# Reading an antibody interface on regulator of nucleoside diphosphate kinase

The target is regulator of nucleoside diphosphate kinase from *Rubripirellula obstinata*, possibly one domain of it.

Target sequence: MLPDIITMNSTIELIDLDRDESETLTLVYPDEASSAEGKLSILSPLGSELLGRRVGESVTLHLLQRETRKRVQKVAFQPERVGAFNL

Starting antibody, heavy and light variable domains: VH: QVQLQESGPGLVKPSETLSLTCTVSGGSVESSFWSWIRQPPGKGLEWIGYILVFVLTEYNPSLKSRVTISVDTAKNQFSLNLNSVTAADTAVYYCARIKSISENEHEPGPVVDVWGQGTPVTVSS VL: DIVMTQSPLSLPVTPGEPASMSCRSSQSLVNGDGYNLLDWYLQKPGQSPQLLIYLASRRFSGVSDRFSGSGSGTNFTLKISRVEAEDVGVYYCMQLLKLPYTFGPGTKVDIK

Every structure and every effect below is computed, not measured: each effect rests on how a structure prediction model scores the interface. Residues are numbered sequentially along each chain.

## Heavy CDR loops against target Pro45, Leu63 and Leu64

The starting design is the first incumbent. In CDR-H2, heavy Leu52 packs against target Pro45; in CDR-H3, heavy Ser100 only grazes target Leu64. What happens with the edits Leu52 to Ser and Ser100 to Gly?

Prediction: this variant ranks worse, and the incumbent stays. The model finds no reliable placement for it, so no new contacts can be read. One likely factor is that small, polar serine offers Pro45 less nonpolar surface than leucine.

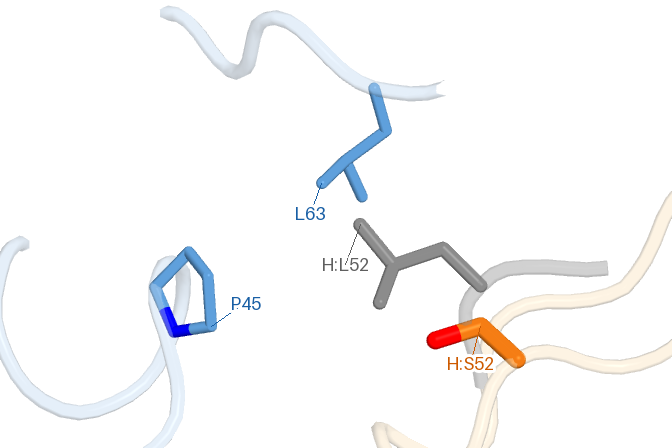
Heavy Leu52 to Ser near target Pro45 and Leu63, with the old side chain gray, the new one orange and target residues blue. Only one of the repeated predictions is pictured each time, with dashes for its possible hydrogen bonds; a bond that most other predictions lack is treated as absent in the text.

Heavy Phe33, in CDR-H1, packs on target Leu63 and Leu64. Heavy Pro108, in CDR-H3, makes a backbone hydrogen bond to target Gln65. How does the incumbent respond to Phe33 to Tyr with Pro108 to Phe?

Prediction: binding is reduced, so the pair is dropped. Again the modelled pose is too uncertain to interpret. Tyrosine's added hydroxyl may sit poorly beside two leucines, though the bulky new Phe108 could matter as much.

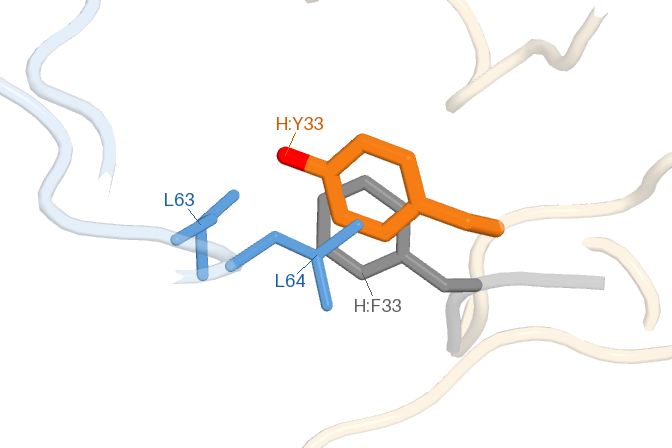
Heavy Phe33 to Tyr near target Leu63 and Leu64.

Next come Tyr50 to Phe in CDR-H2 and Gly109 to Gln in CDR-H3. Heavy Tyr50 packs on target Leu64, while heavy Gly109 lightly touches target Gln65. Does removing one hydroxyl and adding a polar side chain help?

Prediction: the variant is disfavored by the calculation, and the incumbent remains. Phe50 still packs on Leu64, and Gln109 gains a hydrogen bond to Gln65. But heavy Thr73 loses its packing on target Ala33, and heavy Glu107 loses its backbone hydrogen bond to Gln65. Those losses may outweigh the gain.

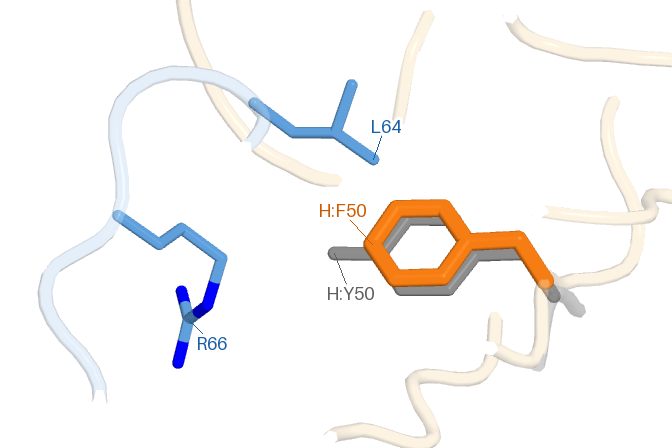
Heavy Tyr50 to Phe near target Leu64 and Arg66.

## Heavy CDR-H2 across the target's strands

Heavy Phe54 packs on target Leu25, Ser35, Gly38 and Leu40, and heavy Leu52 on Pro45. Would larger aromatic groups, through Leu52 to Phe and Phe54 to Trp, cover more?

Prediction: this is a poorer predicted binder than the incumbent, which is kept. Phe52 does reach Leu63 as well as Pro45, and Trp54 keeps all of Phe54's packing partners. Elsewhere, heavy Glu30 loses its side-chain hydrogen bond to the backbone of target Ser41, heavy Val55 its packing on Leu46, and heavy Leu56 its packing on Arg66. The added bulk may disturb these neighbors.

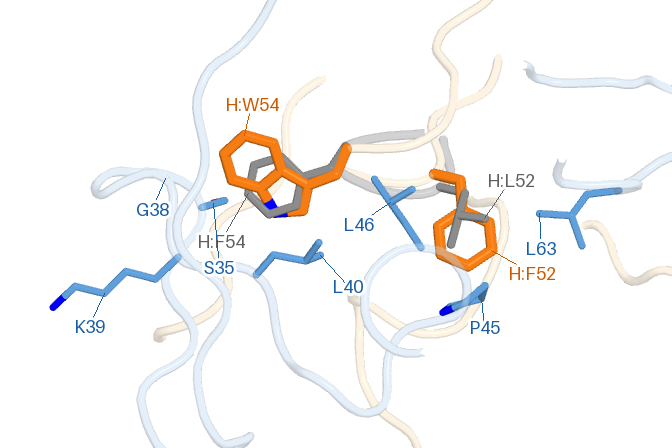
Heavy Phe54 to Trp and Leu52 to Phe near target Ser35, Gly38, Lys39, Leu40, Pro45, Leu46 and Leu63.

Heavy Leu56 packs on target Arg66, and heavy Pro108 still offers its backbone hydrogen bond to Gln65. What do Leu56 to Phe and Pro108 to Leu do together?

Prediction: binding is essentially unchanged, and the incumbent is retained. Phe56 packs on Arg66 and Thr68, and heavy Glu107 gains contacts with Leu64 and Gln65. Against that, Leu108 only brushes Gln65, and heavy Glu58 loses its salt bridge with target Arg19. Gains and losses plausibly cancel.

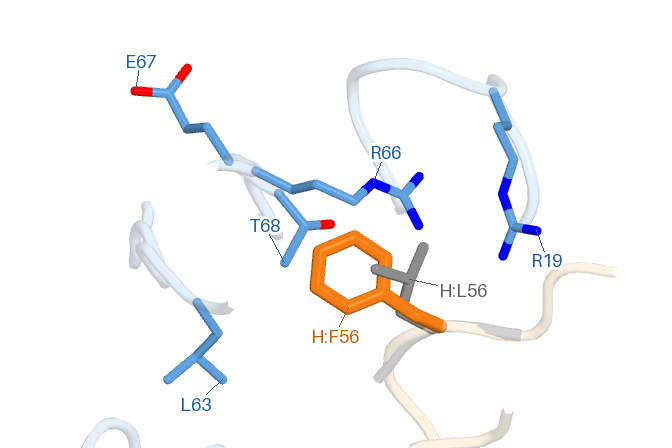
Heavy Leu56 to Phe near target Arg19, Leu63, Arg66, Glu67 and Thr68.

Now both aromatic residues shrink: Phe33 to Val and Phe54 to Val. In the incumbent, Phe33 covers target Leu63 and Leu64, and Phe54 spans Leu25, Ser35, Gly38 and Leu40. Can valine do their work?

Prediction: the variant is expected to be a weaker binder, so neither edit is carried forward. Val33 keeps Leu64 but loses Leu63. Val54 reaches Leu46 and makes a backbone hydrogen bond to Lys70, yet gives up Ser35 and Gly38. The smaller side chains probably cover less of the surface.

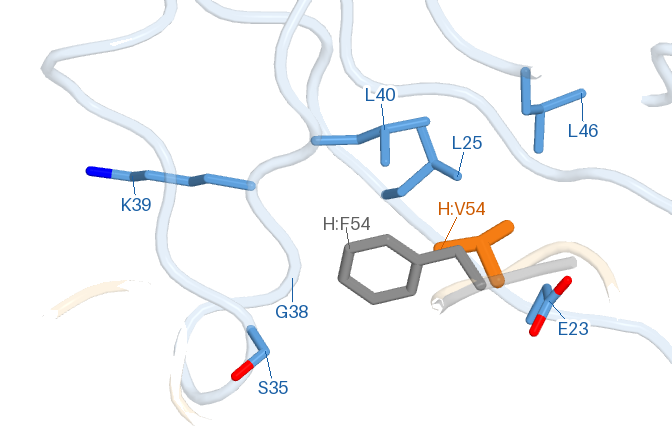
Heavy Phe54 to Val near target Glu23, Leu25, Ser35, Gly38, Lys39, Leu40 and Leu46.

What if Phe54 keeps its ring but gains a hydroxyl, as Phe54 to Tyr, while light Leu99 to Arg places a positive charge in CDR-L3? Light Leu99 slightly touches target Arg66.

Prediction: this variant ranks far worse, and the incumbent stands. No dependable pose emerges. A light-chain arginine near the target's own arginine could be repelled, but the edits came together, so the share due to Tyr54 is unknown.

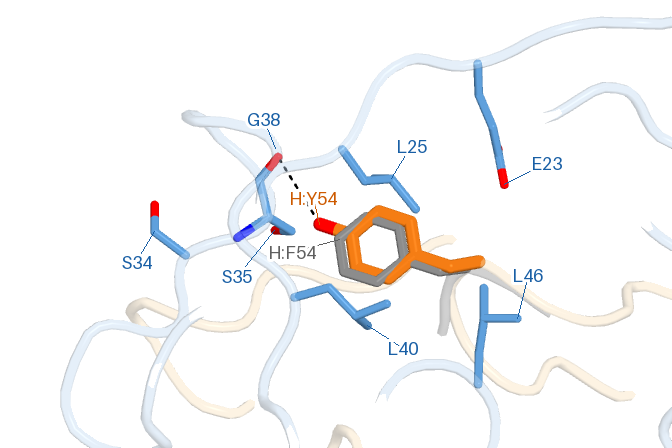
Heavy Phe54 to Tyr near target Glu23, Leu25, Ser34, Ser35, Gly38, Leu40 and Leu46.

## Heavy CDR-H3 beside target Leu64 and Gln65

Heavy Glu107 makes a backbone hydrogen bond to target Gln65, and Phe33 packs on Leu63 and Leu64. Do Phe33 to Leu and Glu107 to Asn preserve those contacts?

Prediction: binding is reduced, and the incumbent is unchanged. Leu33 holds Leu64 but not Leu63, and Asn107 merely touches Gln65. Heavy Glu30, Leu56 and Thr73 also lose contacts, with Ser41, Arg66 and Ala33 respectively. Leucine's lack of an aromatic ring may contribute.

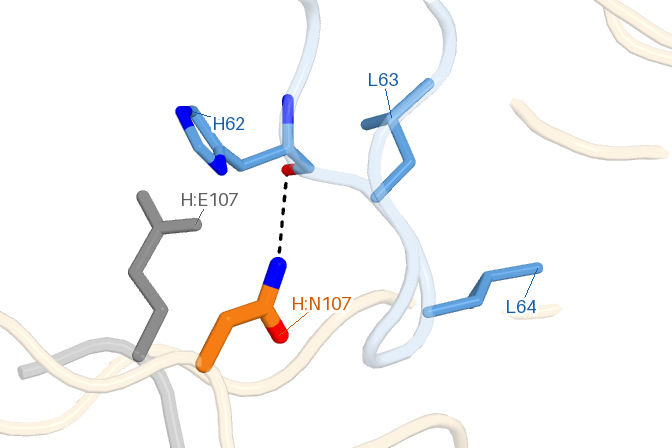
Heavy Glu107 to Asn near target His62, Leu63 and Leu64.

Heavy Val53, in CDR-H2, lightly meets target Ser35; heavy His106, in CDR-H3, has no steady target contact. How do Val53 to Pro and His106 to Tyr fare?

Prediction: the pair makes a poorer predicted binder, and the incumbent is kept. The model does not settle on a trustworthy placement. Proline restricts the backbone, which may not suit this loop.

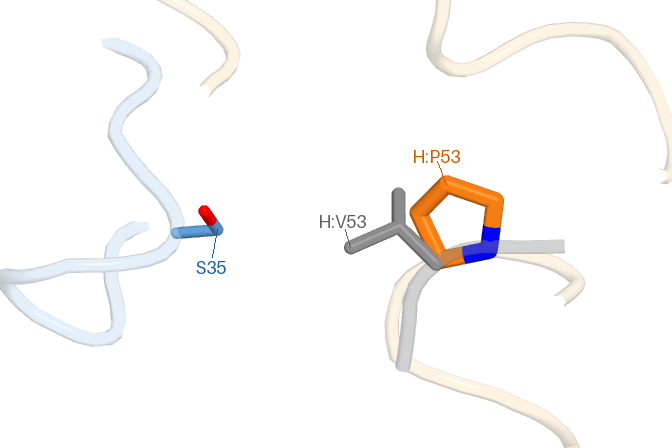
Heavy Val53 to Pro near target Ser35.

Heavy Tyr50 and heavy Ile98 both pack on target Leu64. What follows from Tyr50 to Thr and Ile98 to Arg?

Prediction: the calculation strongly disfavors this variant, leaving the incumbent in place. Its pose is not reliable. The likely problem is that a small polar residue and a charged one replace two side chains that covered a leucine.

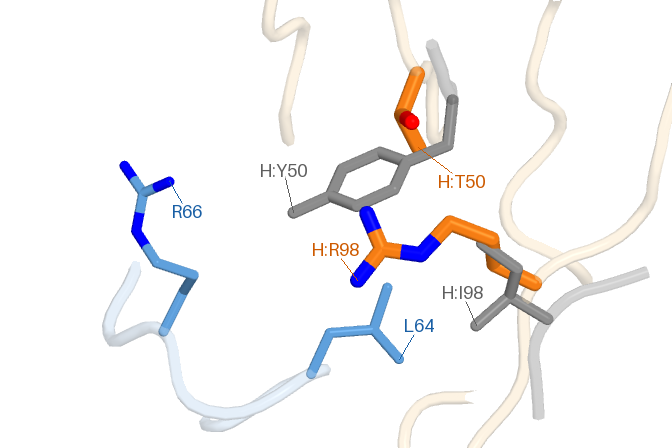
Heavy Ile98 to Arg and Tyr50 to Thr near target Leu64 and Arg66.

Heavy Lys99 makes no lasting target contact, while Pro108 holds its backbone hydrogen bond to Gln65. What do Lys99 to Ile and Pro108 to Gly do?

Prediction: this variant ranks better and becomes the incumbent. Ile99 grazes Leu64, but Gly108 only touches Gln65, and heavy Pro110 loses its packing on Leu64. These contacts do not explain the gain; swapping a charge for a nonpolar side chain near Leu64 may help.

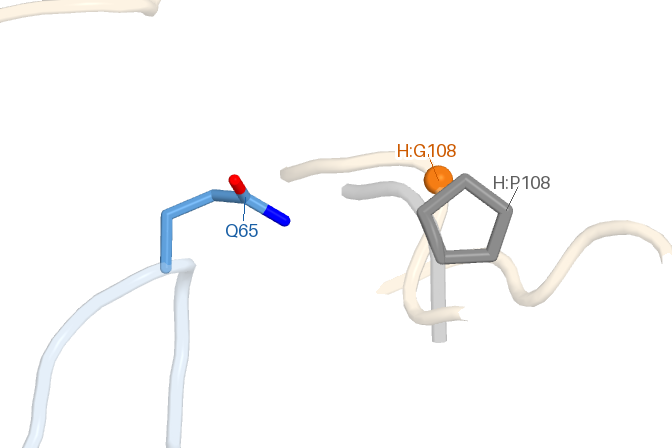
Heavy Pro108 to Gly near target Gln65.

## Heavy CDR-H1 and its neighboring loops

In the new incumbent, heavy Glu30 loosely touches target Ala33, Ser41, Ser44 and Pro45, and heavy Val53 touches Ser35. What do Glu30 to Trp and Val53 to Leu change?

Prediction: binding is improved, and both edits are carried forward. Trp30 packs on Pro30, Ala33, Ser41, Leu43 and Ser44; Leu53 packs on Ser35; Pro110 regains Leu64. Heavy Thr57 loses a backbone hydrogen bond to Arg19, and Thr73 its packing on Ala33. Tryptophan's large aromatic surface probably suits this patch, though the edits were not separated.

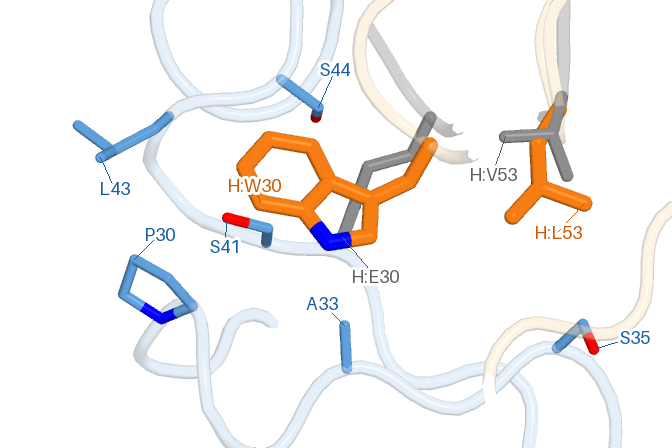
Heavy Glu30 to Trp and Val53 to Leu near target Pro30, Ala33, Ser35, Ser41, Leu43 and Ser44.

Heavy Ile99 and Ser100 each skim target Leu64. Is there room for Ile99 to Phe alongside Ser100 to Gly?

Prediction: the variant ranks far worse, so the incumbent keeps Ile99 and Ser100. No secure pose is found. Phenylalanine's size and glycine's flexibility are both possible causes.

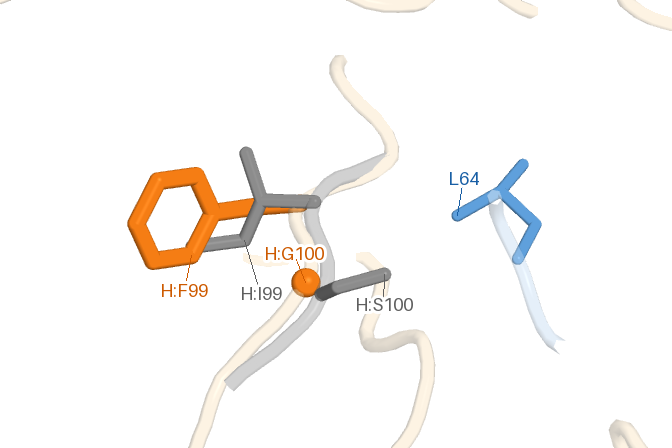
Heavy Ser100 to Gly and Ile99 to Phe near target Leu64, with the variant laid onto the earlier design's pose.

Heavy Leu52 packs on Pro45, and light Tyr101, in CDR-L3, lightly touches Leu64. Do Leu52 to Met and light Tyr101 to Trp make useful substitutes?

Prediction: this is a much poorer predicted binder, and the incumbent remains. Yet Met52 still packs on Pro45 and Trp101 still touches Leu64; only Pro110's packing on Leu64 is lost. The contacts do not account for so large a drop.

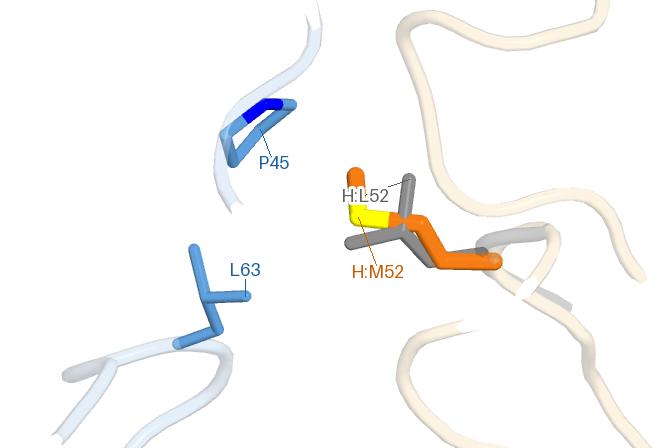
Heavy Leu52 to Met near target Pro45 and Leu63.

Two residues without steady target contacts change next: heavy Ser32 to His in CDR-H1 and light Phe60 to Tyr in CDR-L2. Can such edits matter?

Prediction: the variant is favored by the calculation and becomes the incumbent. Neither new residue gains a steady target contact, so the interface offers no explanation.

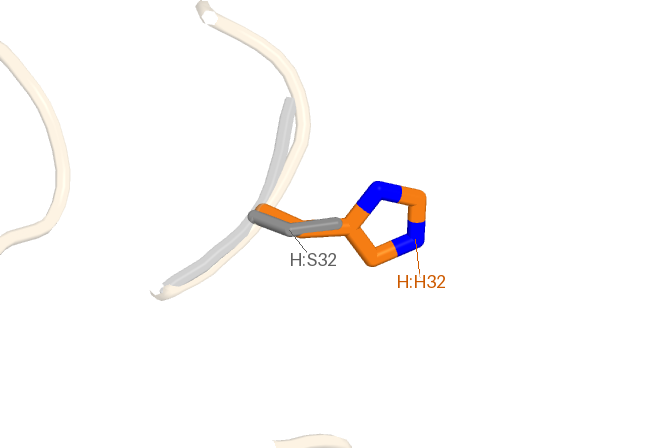
Heavy Ser32 to His, with no target residue close enough to be drawn.

Heavy Leu53 packs on Ser35, beside Phe54 on Leu25, Ser35, Gly38 and Leu40. What becomes of this region with Leu53 to Ala and Phe54 to Gln?

Prediction: the variant is expected to be a far weaker binder, and the incumbent holds. Its placement is unreliable. Both edits remove nonpolar surface, which is the probable difficulty.

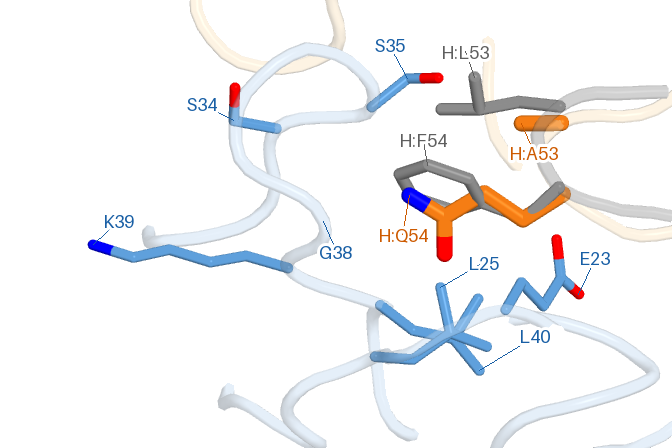
Heavy Phe54 to Gln and Leu53 to Ala near target Glu23, Leu25, Ser34, Ser35, Gly38, Lys39 and Leu40.

In the incumbent, heavy Gly108 makes a backbone hydrogen bond to Gln65, and Gly109 touches the same residue. Does the loop accept Gly108 to Arg and Gly109 to Ser?

Prediction: binding is sharply reduced, and neither edit is kept. Arg108 retains the backbone hydrogen bond, but Ser109 has no steady contact, and Glu107 loses its side-chain hydrogen bond to Gln65's backbone. Arginine's bulk and charge may be poorly accommodated.

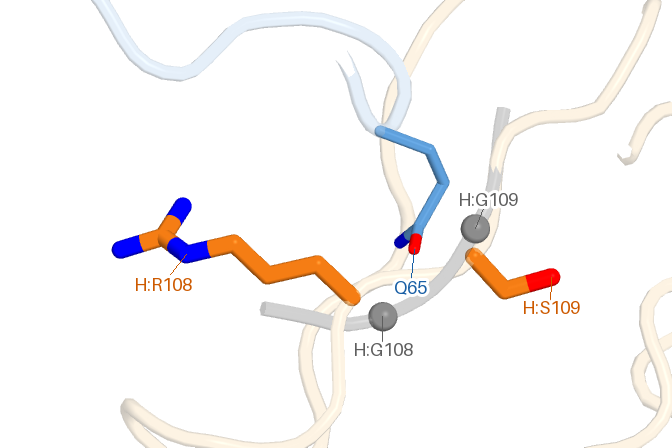
Heavy Gly108 to Arg and Gly109 to Ser near target Gln65.

## What this target wants from a binder

The overall best design carries heavy Glu30 to Trp, Ser32 to His, Val53 to Leu, Lys99 to Ile and Pro108 to Gly, plus light Phe60 to Tyr. It is expected to be a far stronger binder than the start.

Final antibody, heavy and light variable domains: VH: QVQLQESGPGLVKPSETLSLTCTVSGGSVWSHFWSWIRQPPGKGLEWIGYILLFVLTEYNPSLKSRVTISVDTAKNQFSLNLNSVTAADTAVYYCARIISISENEHEGGPVVDVWGQGTPVTVSS VL: DIVMTQSPLSLPVTPGEPASMSCRSSQSLVNGDGYNLLDWYLQKPGQSPQLLIYLASRRYSGVSDRFSGSGSGTNFTLKISRVEAEDVGVYYCMQLLKLPYTFGPGTKVDIK

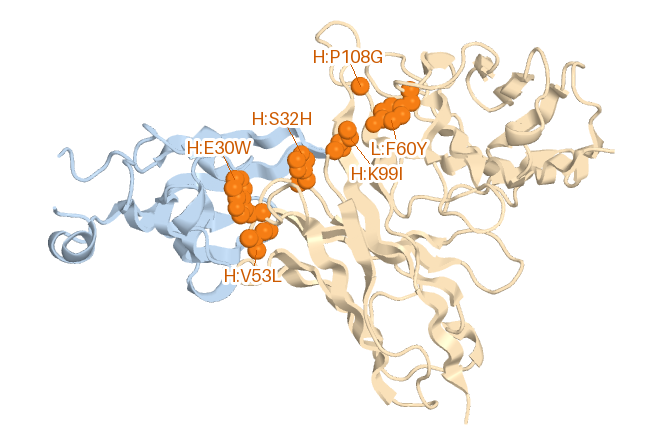
The whole final complex, with the target pale blue, the antibody pale orange and the side chains that differ from the start shown as orange spheres.

The predictions favor a mostly nonpolar heavy-chain surface. Phe54 belongs over target Leu25, Ser35, Gly38 and Leu40: every variant replacing it, with Trp, Val, Tyr or Gln, ranks worse. Phe33, over Leu63 and Leu64, shows the same pattern with Tyr, Val and Leu. Leu52 on Pro45 and Tyr50 on Leu64 also appear best left alone. Each of these edits had a partner, so the evidence is consistent rather than isolated.

At heavy position 30, a large aromatic residue is favored, with Leu53 alongside. In CDR-H3, the predictions favor nonpolar Ile98 and Ile99 near Leu64, and glycine at 108 beside Gln65. Heavy Glu58, which pairs with target Arg19 and Arg66, was never edited; opposite charge makes it sensible to keep.

What to avoid, with the same caution about paired edits, is positive charge at heavy 98 or 108 or light 99, polar or shrunken replacements in the nonpolar patch, and extra bulk at heavy 99. The gain that came with heavy His32 and light Tyr60 is a reminder that contacts do not explain everything.